Student: An isoleucine sits beside a tyrosine on one helix of our target, the ClpS adaptor core domain from a Flavobacteriales bacterium, and both helices of a 73-residue minibinder reach toward it.

The target sequence is: MEYTPEFSSHKNKTNIKTKSLILLNDNFNDFDYVIDCLVLVCNLTPLQSEQLAYITHYKGKSIIKSGSFLDMINLKKDLTIYGLKLEIQ

The starting binder is: DKDWKKAEMKDLRERGKRLRKKLYKVFLEELKAAKKKGDEDEMKKLKKKFKRHMKRIDKHLEKALKEIEDAED

Tutor: That is target I81, next to Y82. Every structure and outcome here is a computed prediction, with no experimental check.

Student: Round 1 mutates the binder's second helix with K47R and A64L. Neither original residue keeps steady contact with the target. What happens?

Tutor: The pair is predicted to stabilize the complex and becomes the baseline. R47 still makes no lasting contact, while L64 reaches target T80 and I81. The leucine probably buries more nonpolar surface, though it isn't tested alone.

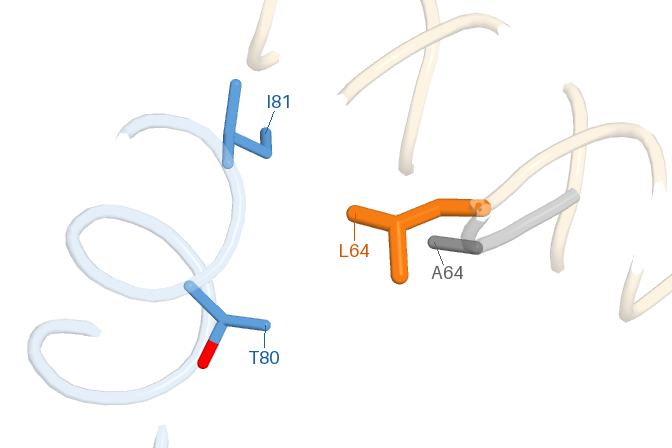
A64L near target T80 and I81, with the old side chain gray, the new one orange and target residues blue. These views use one predicted model apiece and draw its polar contacts as dashes; the text counts only contacts that most of the models share.

Student: Round 2 tries D11S and L19Y in the first helix. D11 grazes target K77, and L19 nestles against target D78, I81 and Y82.

Tutor: Computed binding goes down sharply, so the baseline stays. No reliable bound arrangement emerges. Tyrosine may be too bulky for the leucine's place, but D11S could contribute.

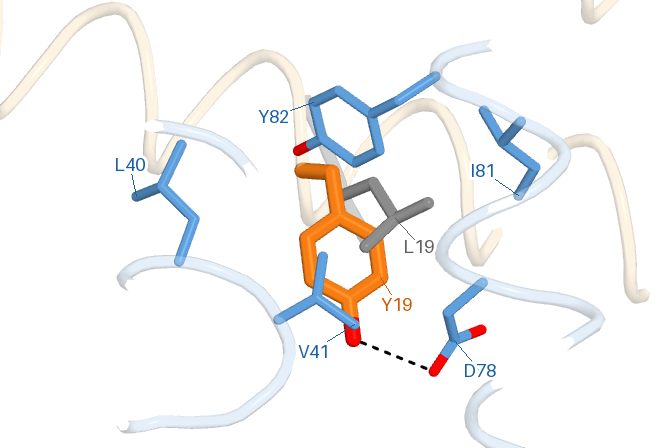
L19Y with target D78, I81 and Y82.

Student: Round 3 combines L19K, at that same spot, with K49A. K49 lies against target D36 and forms a salt bridge with it.

Tutor: These are predicted to be highly damaging, and again the binder's placement is uncertain. Putting a charge beside nonpolar side chains while removing a salt bridge could cost twice.

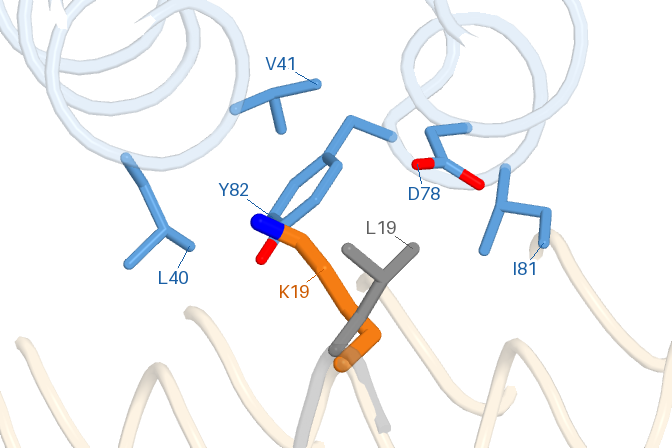
L19K, laid onto the earlier design's pose, with target D78, I81 and Y82.

Student: Round 4 pairs L19K with R56N. R56, in the second helix, bridges to target D30 and rests against target Y33.

Tutor: The predicted effect is strongly negative. K19 forms a salt bridge with target D78 but leaves I81, and binder R18 loses its own bridge to D78. N56 keeps only Y33. The new ion pair seems a poor exchange for the leucine's nonpolar contact.

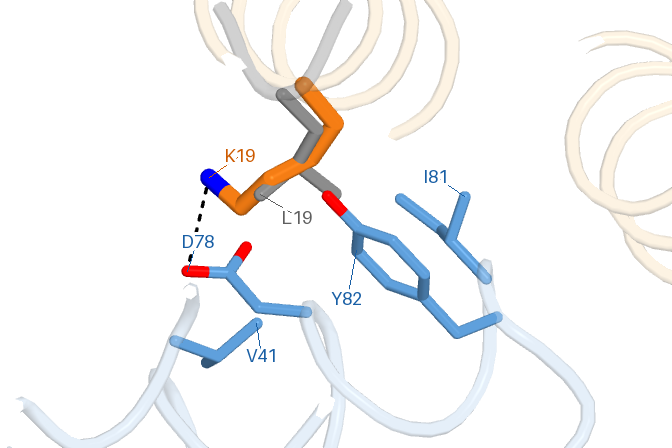
L19K beside target D78, I81 and Y82.

Student: Round 5 brings L12I and L19V. Both leucines touch target I81, and L19 also meets D78 and Y82.

Tutor: They are predicted to be deleterious. I12 only brushes I81, and V19 keeps I81 and Y82 but loses D78. Both replacements branch close to the backbone, which may shorten their reach and suits a helix less well.

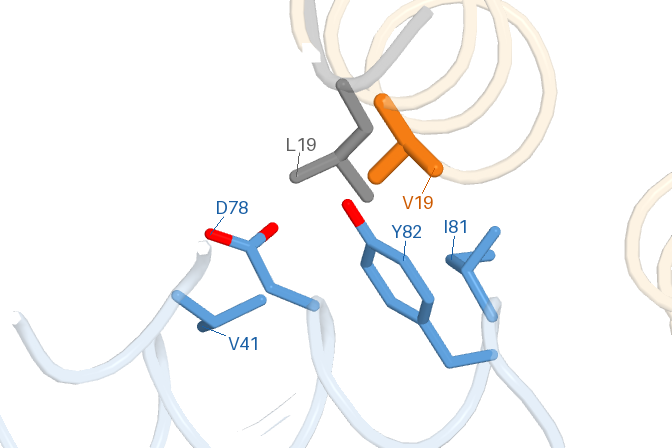
L19V among target D78, I81 and Y82.

Student: Round 6 is R15F with L23W. Binder R15 hydrogen-bonds to target N74, bridges to D78, and lies along I81 and the like-charged K77. Binder L23 touches target L40.

Tutor: This is predicted to destabilize the complex greatly, with no dependable model of the bound state. Phenylalanine cannot make arginine's polar bonds, and tryptophan may crowd L40.

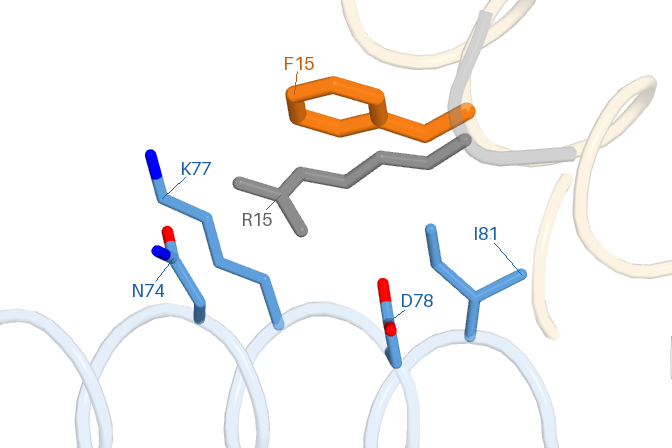
R15F with target N74, K77, D78 and I81.

Student: Round 7 changes the two binder residues beside target K77, with D11W and R15K. How does that fare?

Tutor: Computed binding falls steeply, and the docking is unresolved. Lysine keeps the charge but lacks arginine's broad hydrogen-bonding head, which may matter between target N74 and D78. The large tryptophan is another suspect.

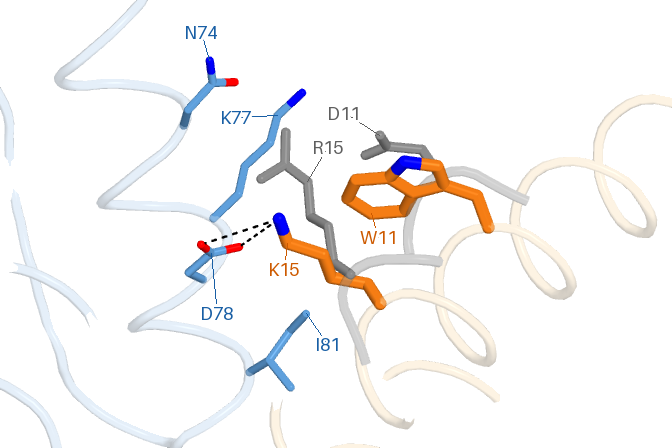
R15K and D11W near target N74, K77 and D78.

Student: Round 8 reverts R47K, away from the interface, and adds I57M. In the baseline, I57 leans on target Y82.

Tutor: The pair is predicted to be neutral and isn't carried forward. M57 touches both I81 and Y82, so this spot appears to accept another nonpolar shape. The result also hints that R47 matters little.

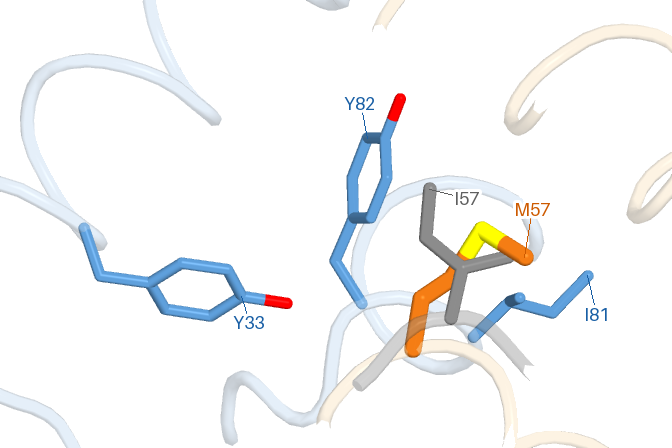
I57M beside target I81 and Y82.

Student: Round 9 tries L19F and R52L. L19 has its usual contacts with target D78, I81 and Y82, while R52, in the second helix, bridges to target D30.

Tutor: The predicted effect is very unfavorable. F19 keeps Y82 but trades D78 and I81 for target L40 and V41, and L52 loses touch with the target. Binder R18 also loses its bridge. The ring may not fit where leucine does, though the missing D30 bridge clouds that reading.

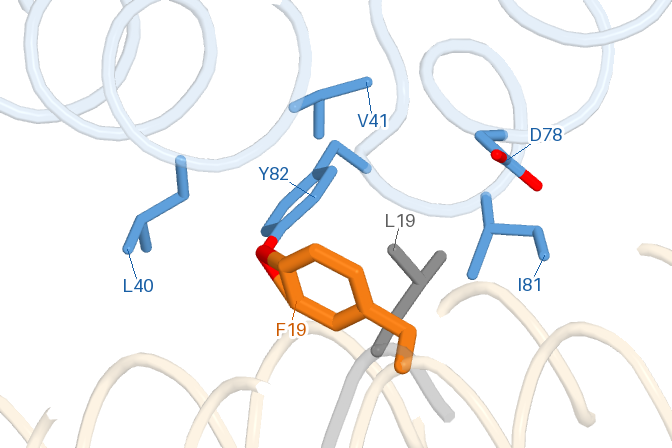
L19F amid target L40, V41, I81 and Y82.

Student: Round 10 has R15Q and R56I. The first arginine bonds to target N74 and D78, and the second meets target D30 and Y33.

Tutor: Computed binding goes down. Q15 still lies along K77 and I81, and I56 against Y33, but both arginines' polar bonds vanish, as does binder R18's bridge. Those combined losses plausibly explain the drop.

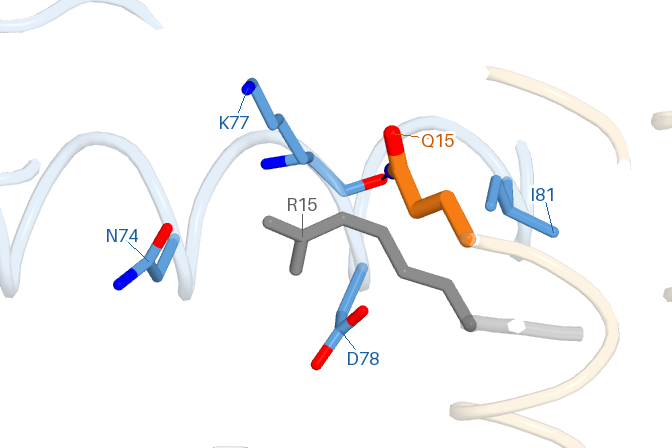
R15Q with target N74, K77, D78 and I81.

Student: Round 11 takes R15N, again at the residue spanning target N74 and D78, with R52K at the bridge to target D30.

Tutor: This is predicted to be damaging. K52 preserves the bridge, whereas N15 merely skims K77 and I81. Asparagine is probably too short to do the arginine's work.

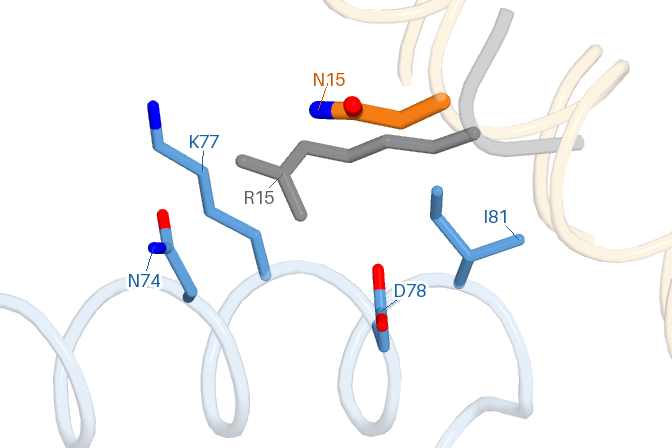
R15N near target K77, D78 and I81.

Student: Round 12 joins R15K with R56Y, replacing the arginines that bridge to target D78 and D30.

Tutor: The pair is predicted to be severely deleterious, and no trustworthy complex appears. Both variants carrying K15 fare this way, suggesting that positive charge alone is insufficient, although each also introduces an aromatic ring elsewhere.

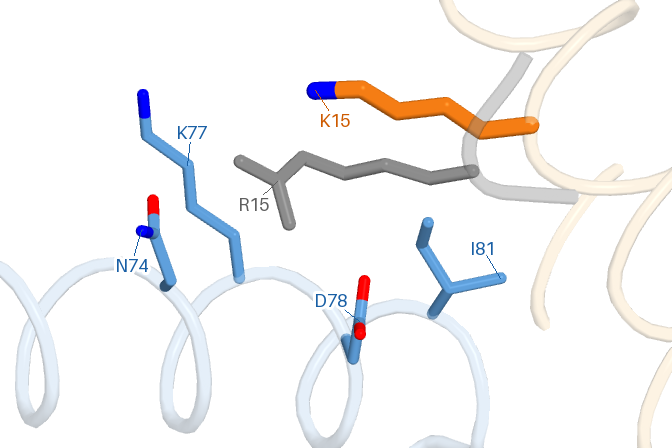
R15K beside target N74, K77 and D78.

Student: Round 13 changes the same arginines, the partners of target D78 and D30, with R15E and R56M.

Tutor: Computed binding drops a long way. E15 retains contact with K77 and I81 but brings negative charge close to D78, which likely repels it. M56 keeps only Y33, and binder K22 lets go of target L40.

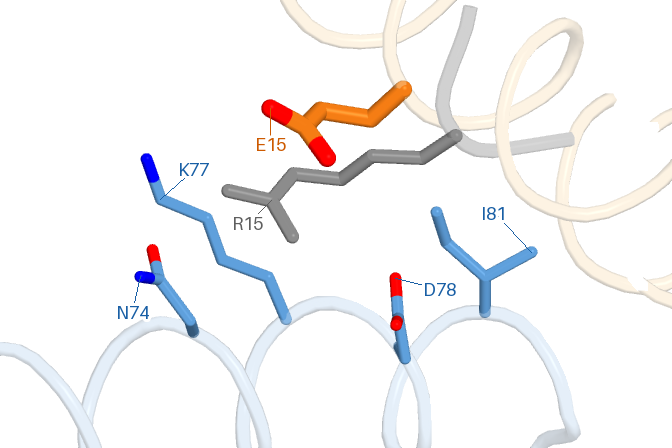
R15E beside target K77, D78 and I81.

Student: Round 14 is L23A with H60N. L23 touches target L40, while H60, in the second helix, covers target I81, Y82 and G83.

Tutor: The mutations are predicted to be beneficial and join the baseline. A23 lightly touches L40 and Y82, and N60 hydrogen-bonds to the backbone of I81. Binder R52, H53 and I57 gain contact with target Y33, Y82 and I81, respectively. Smaller side chains may let the helices settle closer, but neither mutation can take sole credit.

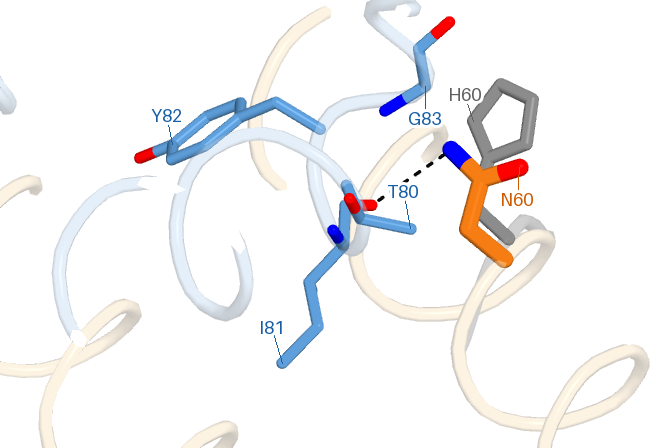
H60N by target I81, Y82 and G83.

Student: Round 15 tests R15F and R52K on this baseline. R15 still bonds to target N74 and D78, and R52 meets target D30 and Y33.

Tutor: They are predicted to destabilize the complex markedly, leaving its geometry in doubt. Since K52 keeps the D30 bridge in round 11, suspicion falls mainly on phenylalanine, which offers D78 no polar partner.

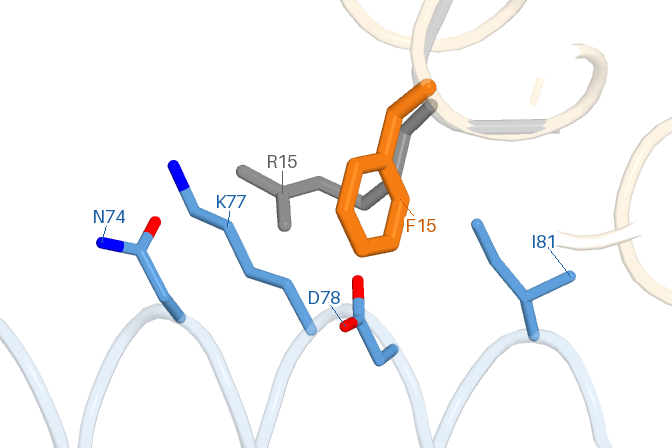
R15F, overlaid on the earlier design's pose, with target N74, K77 and D78.

Student: Round 16 makes H53L and R56G in the second helix. H53 sits against target Y33, D36 and Y82. R56 now hydrogen-bonds to target N29 and touches Y33.

Tutor: This is predicted to be advantageous, so both are carried forward. L53 contacts the two tyrosines, whose rings plausibly suit leucine better than polar histidine. G56 has only faint contact with Y33 and I81, and binder N60 gains G83 while losing its bond to I81. Glycine may make room, but it usually weakens helices, and its own effect is unknown.

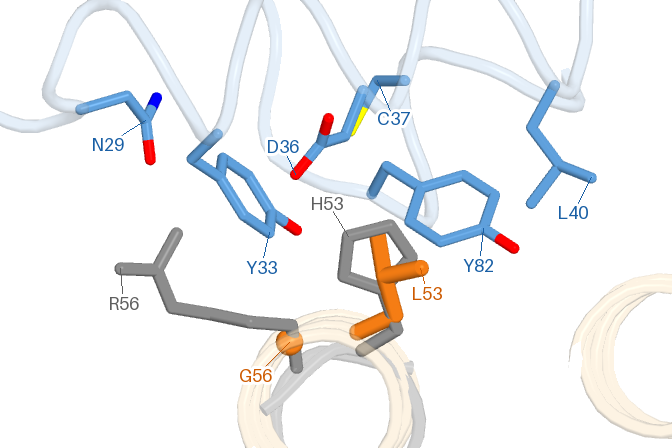
H53L and R56G with target N29, Y33, D36 and Y82.

Student: Round 17 tries E40K and I57L. Binder E40 has no stable target contact, and I57 touches target I81 and Y82.

Tutor: They are predicted to be tolerated, without a gain, so the baseline stands. K40 stays out of contact and L57 keeps both neighbors. As with methionine, nonpolar character seems more important here than exact shape.

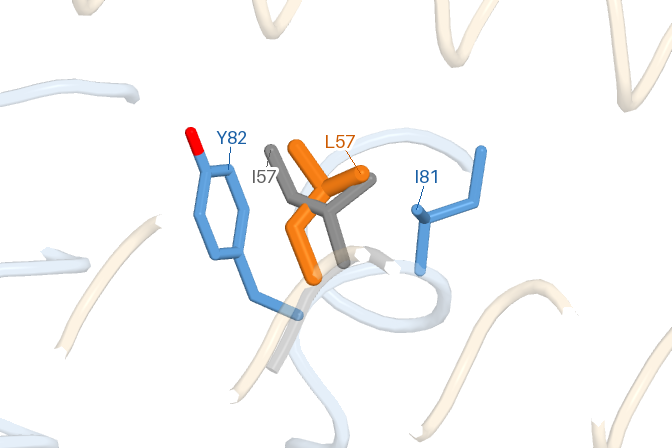
I57L against target I81 and Y82.

Student: Round 18 combines R15Q and R52K. R15 bonds to target N74 and D78, while R52 engages target D30 and Y33.

Tutor: Computed binding is essentially unchanged, and the baseline is kept. K52 holds both contacts, although binder R18 loses its bridge. Q15 lies along K77 and I81 and hydrogen-bonds to D78, which it doesn't do in round 10. That bond may explain the tolerance, but the baseline and accompanying mutation also differ.

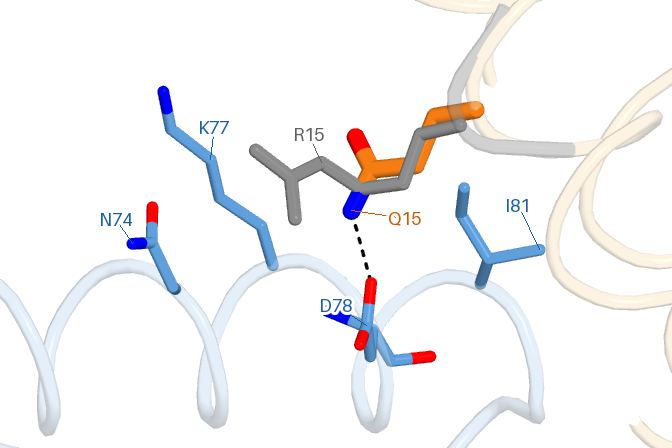
R15Q with target K77, D78 and I81.

Student: Round 19 offers K49L and L53M. K49 rests against target D36, and L53 against target Y33 and Y82.

Tutor: The predicted effect is strongly negative. L49 leaves D36 and just grazes Y33. M53 keeps both tyrosines and adds target D36, C37 and L40, so broader contact doesn't explain the result. Removing the positive charge near D36 may be the cost.

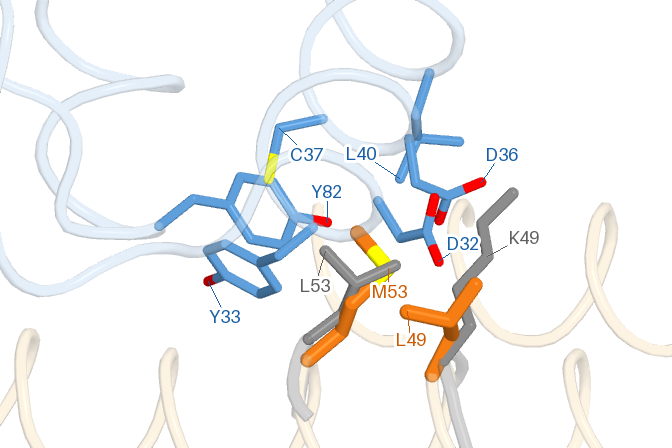
L53M and K49L near target Y33, D36 and Y82, with the old binder laid onto the new pose.

Student: Which design comes out best, and what does this target want?

Tutor: The round 16 design, carrying L23A, K47R, H53L, R56G, H60N and A64L, is predicted to bind far better than the start, with a confidently modelled interface.

Its sequence is: DKDWKKAEMKDLRERGKRLRKKAYKVFLEELKAAKKKGDEDEMKKLRKKFKRLMKGIDKNLEKLLKEIEDAED

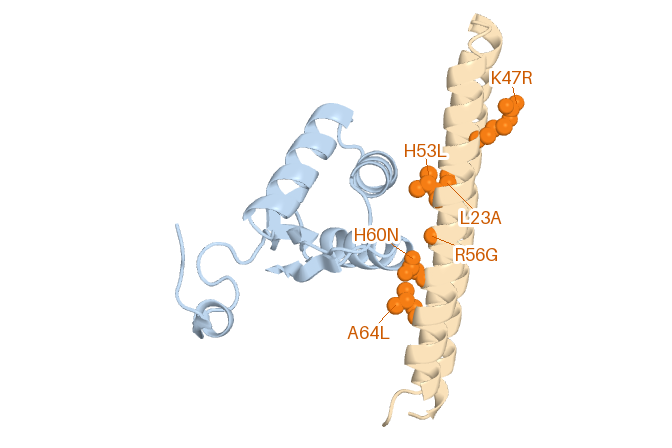
The whole final complex, with the target pale blue, the binder pale orange and side chains that differ from the start as orange spheres.

Tutor: The predictions favor nonpolar side chains around target Y33, I81 and Y82: leucine at binder positions 12, 19, 53 and 64, and isoleucine, leucine or methionine at 57. Around that patch, they favor binder R15 reaching target N74 and D78, with glutamine a possible substitute, and positive residues at 18, 49 and 52 facing target D78, D36 and D30. Binder K22 holds target L40, while A23, G56 and N60 suggest that smaller residues suit their positions.

The predictions disfavor aromatic, charged or shorter replacements for binder L19, and phenylalanine, lysine, asparagine or glutamate at 15. Because the mutations always come in pairs, each single-position preference remains an inference.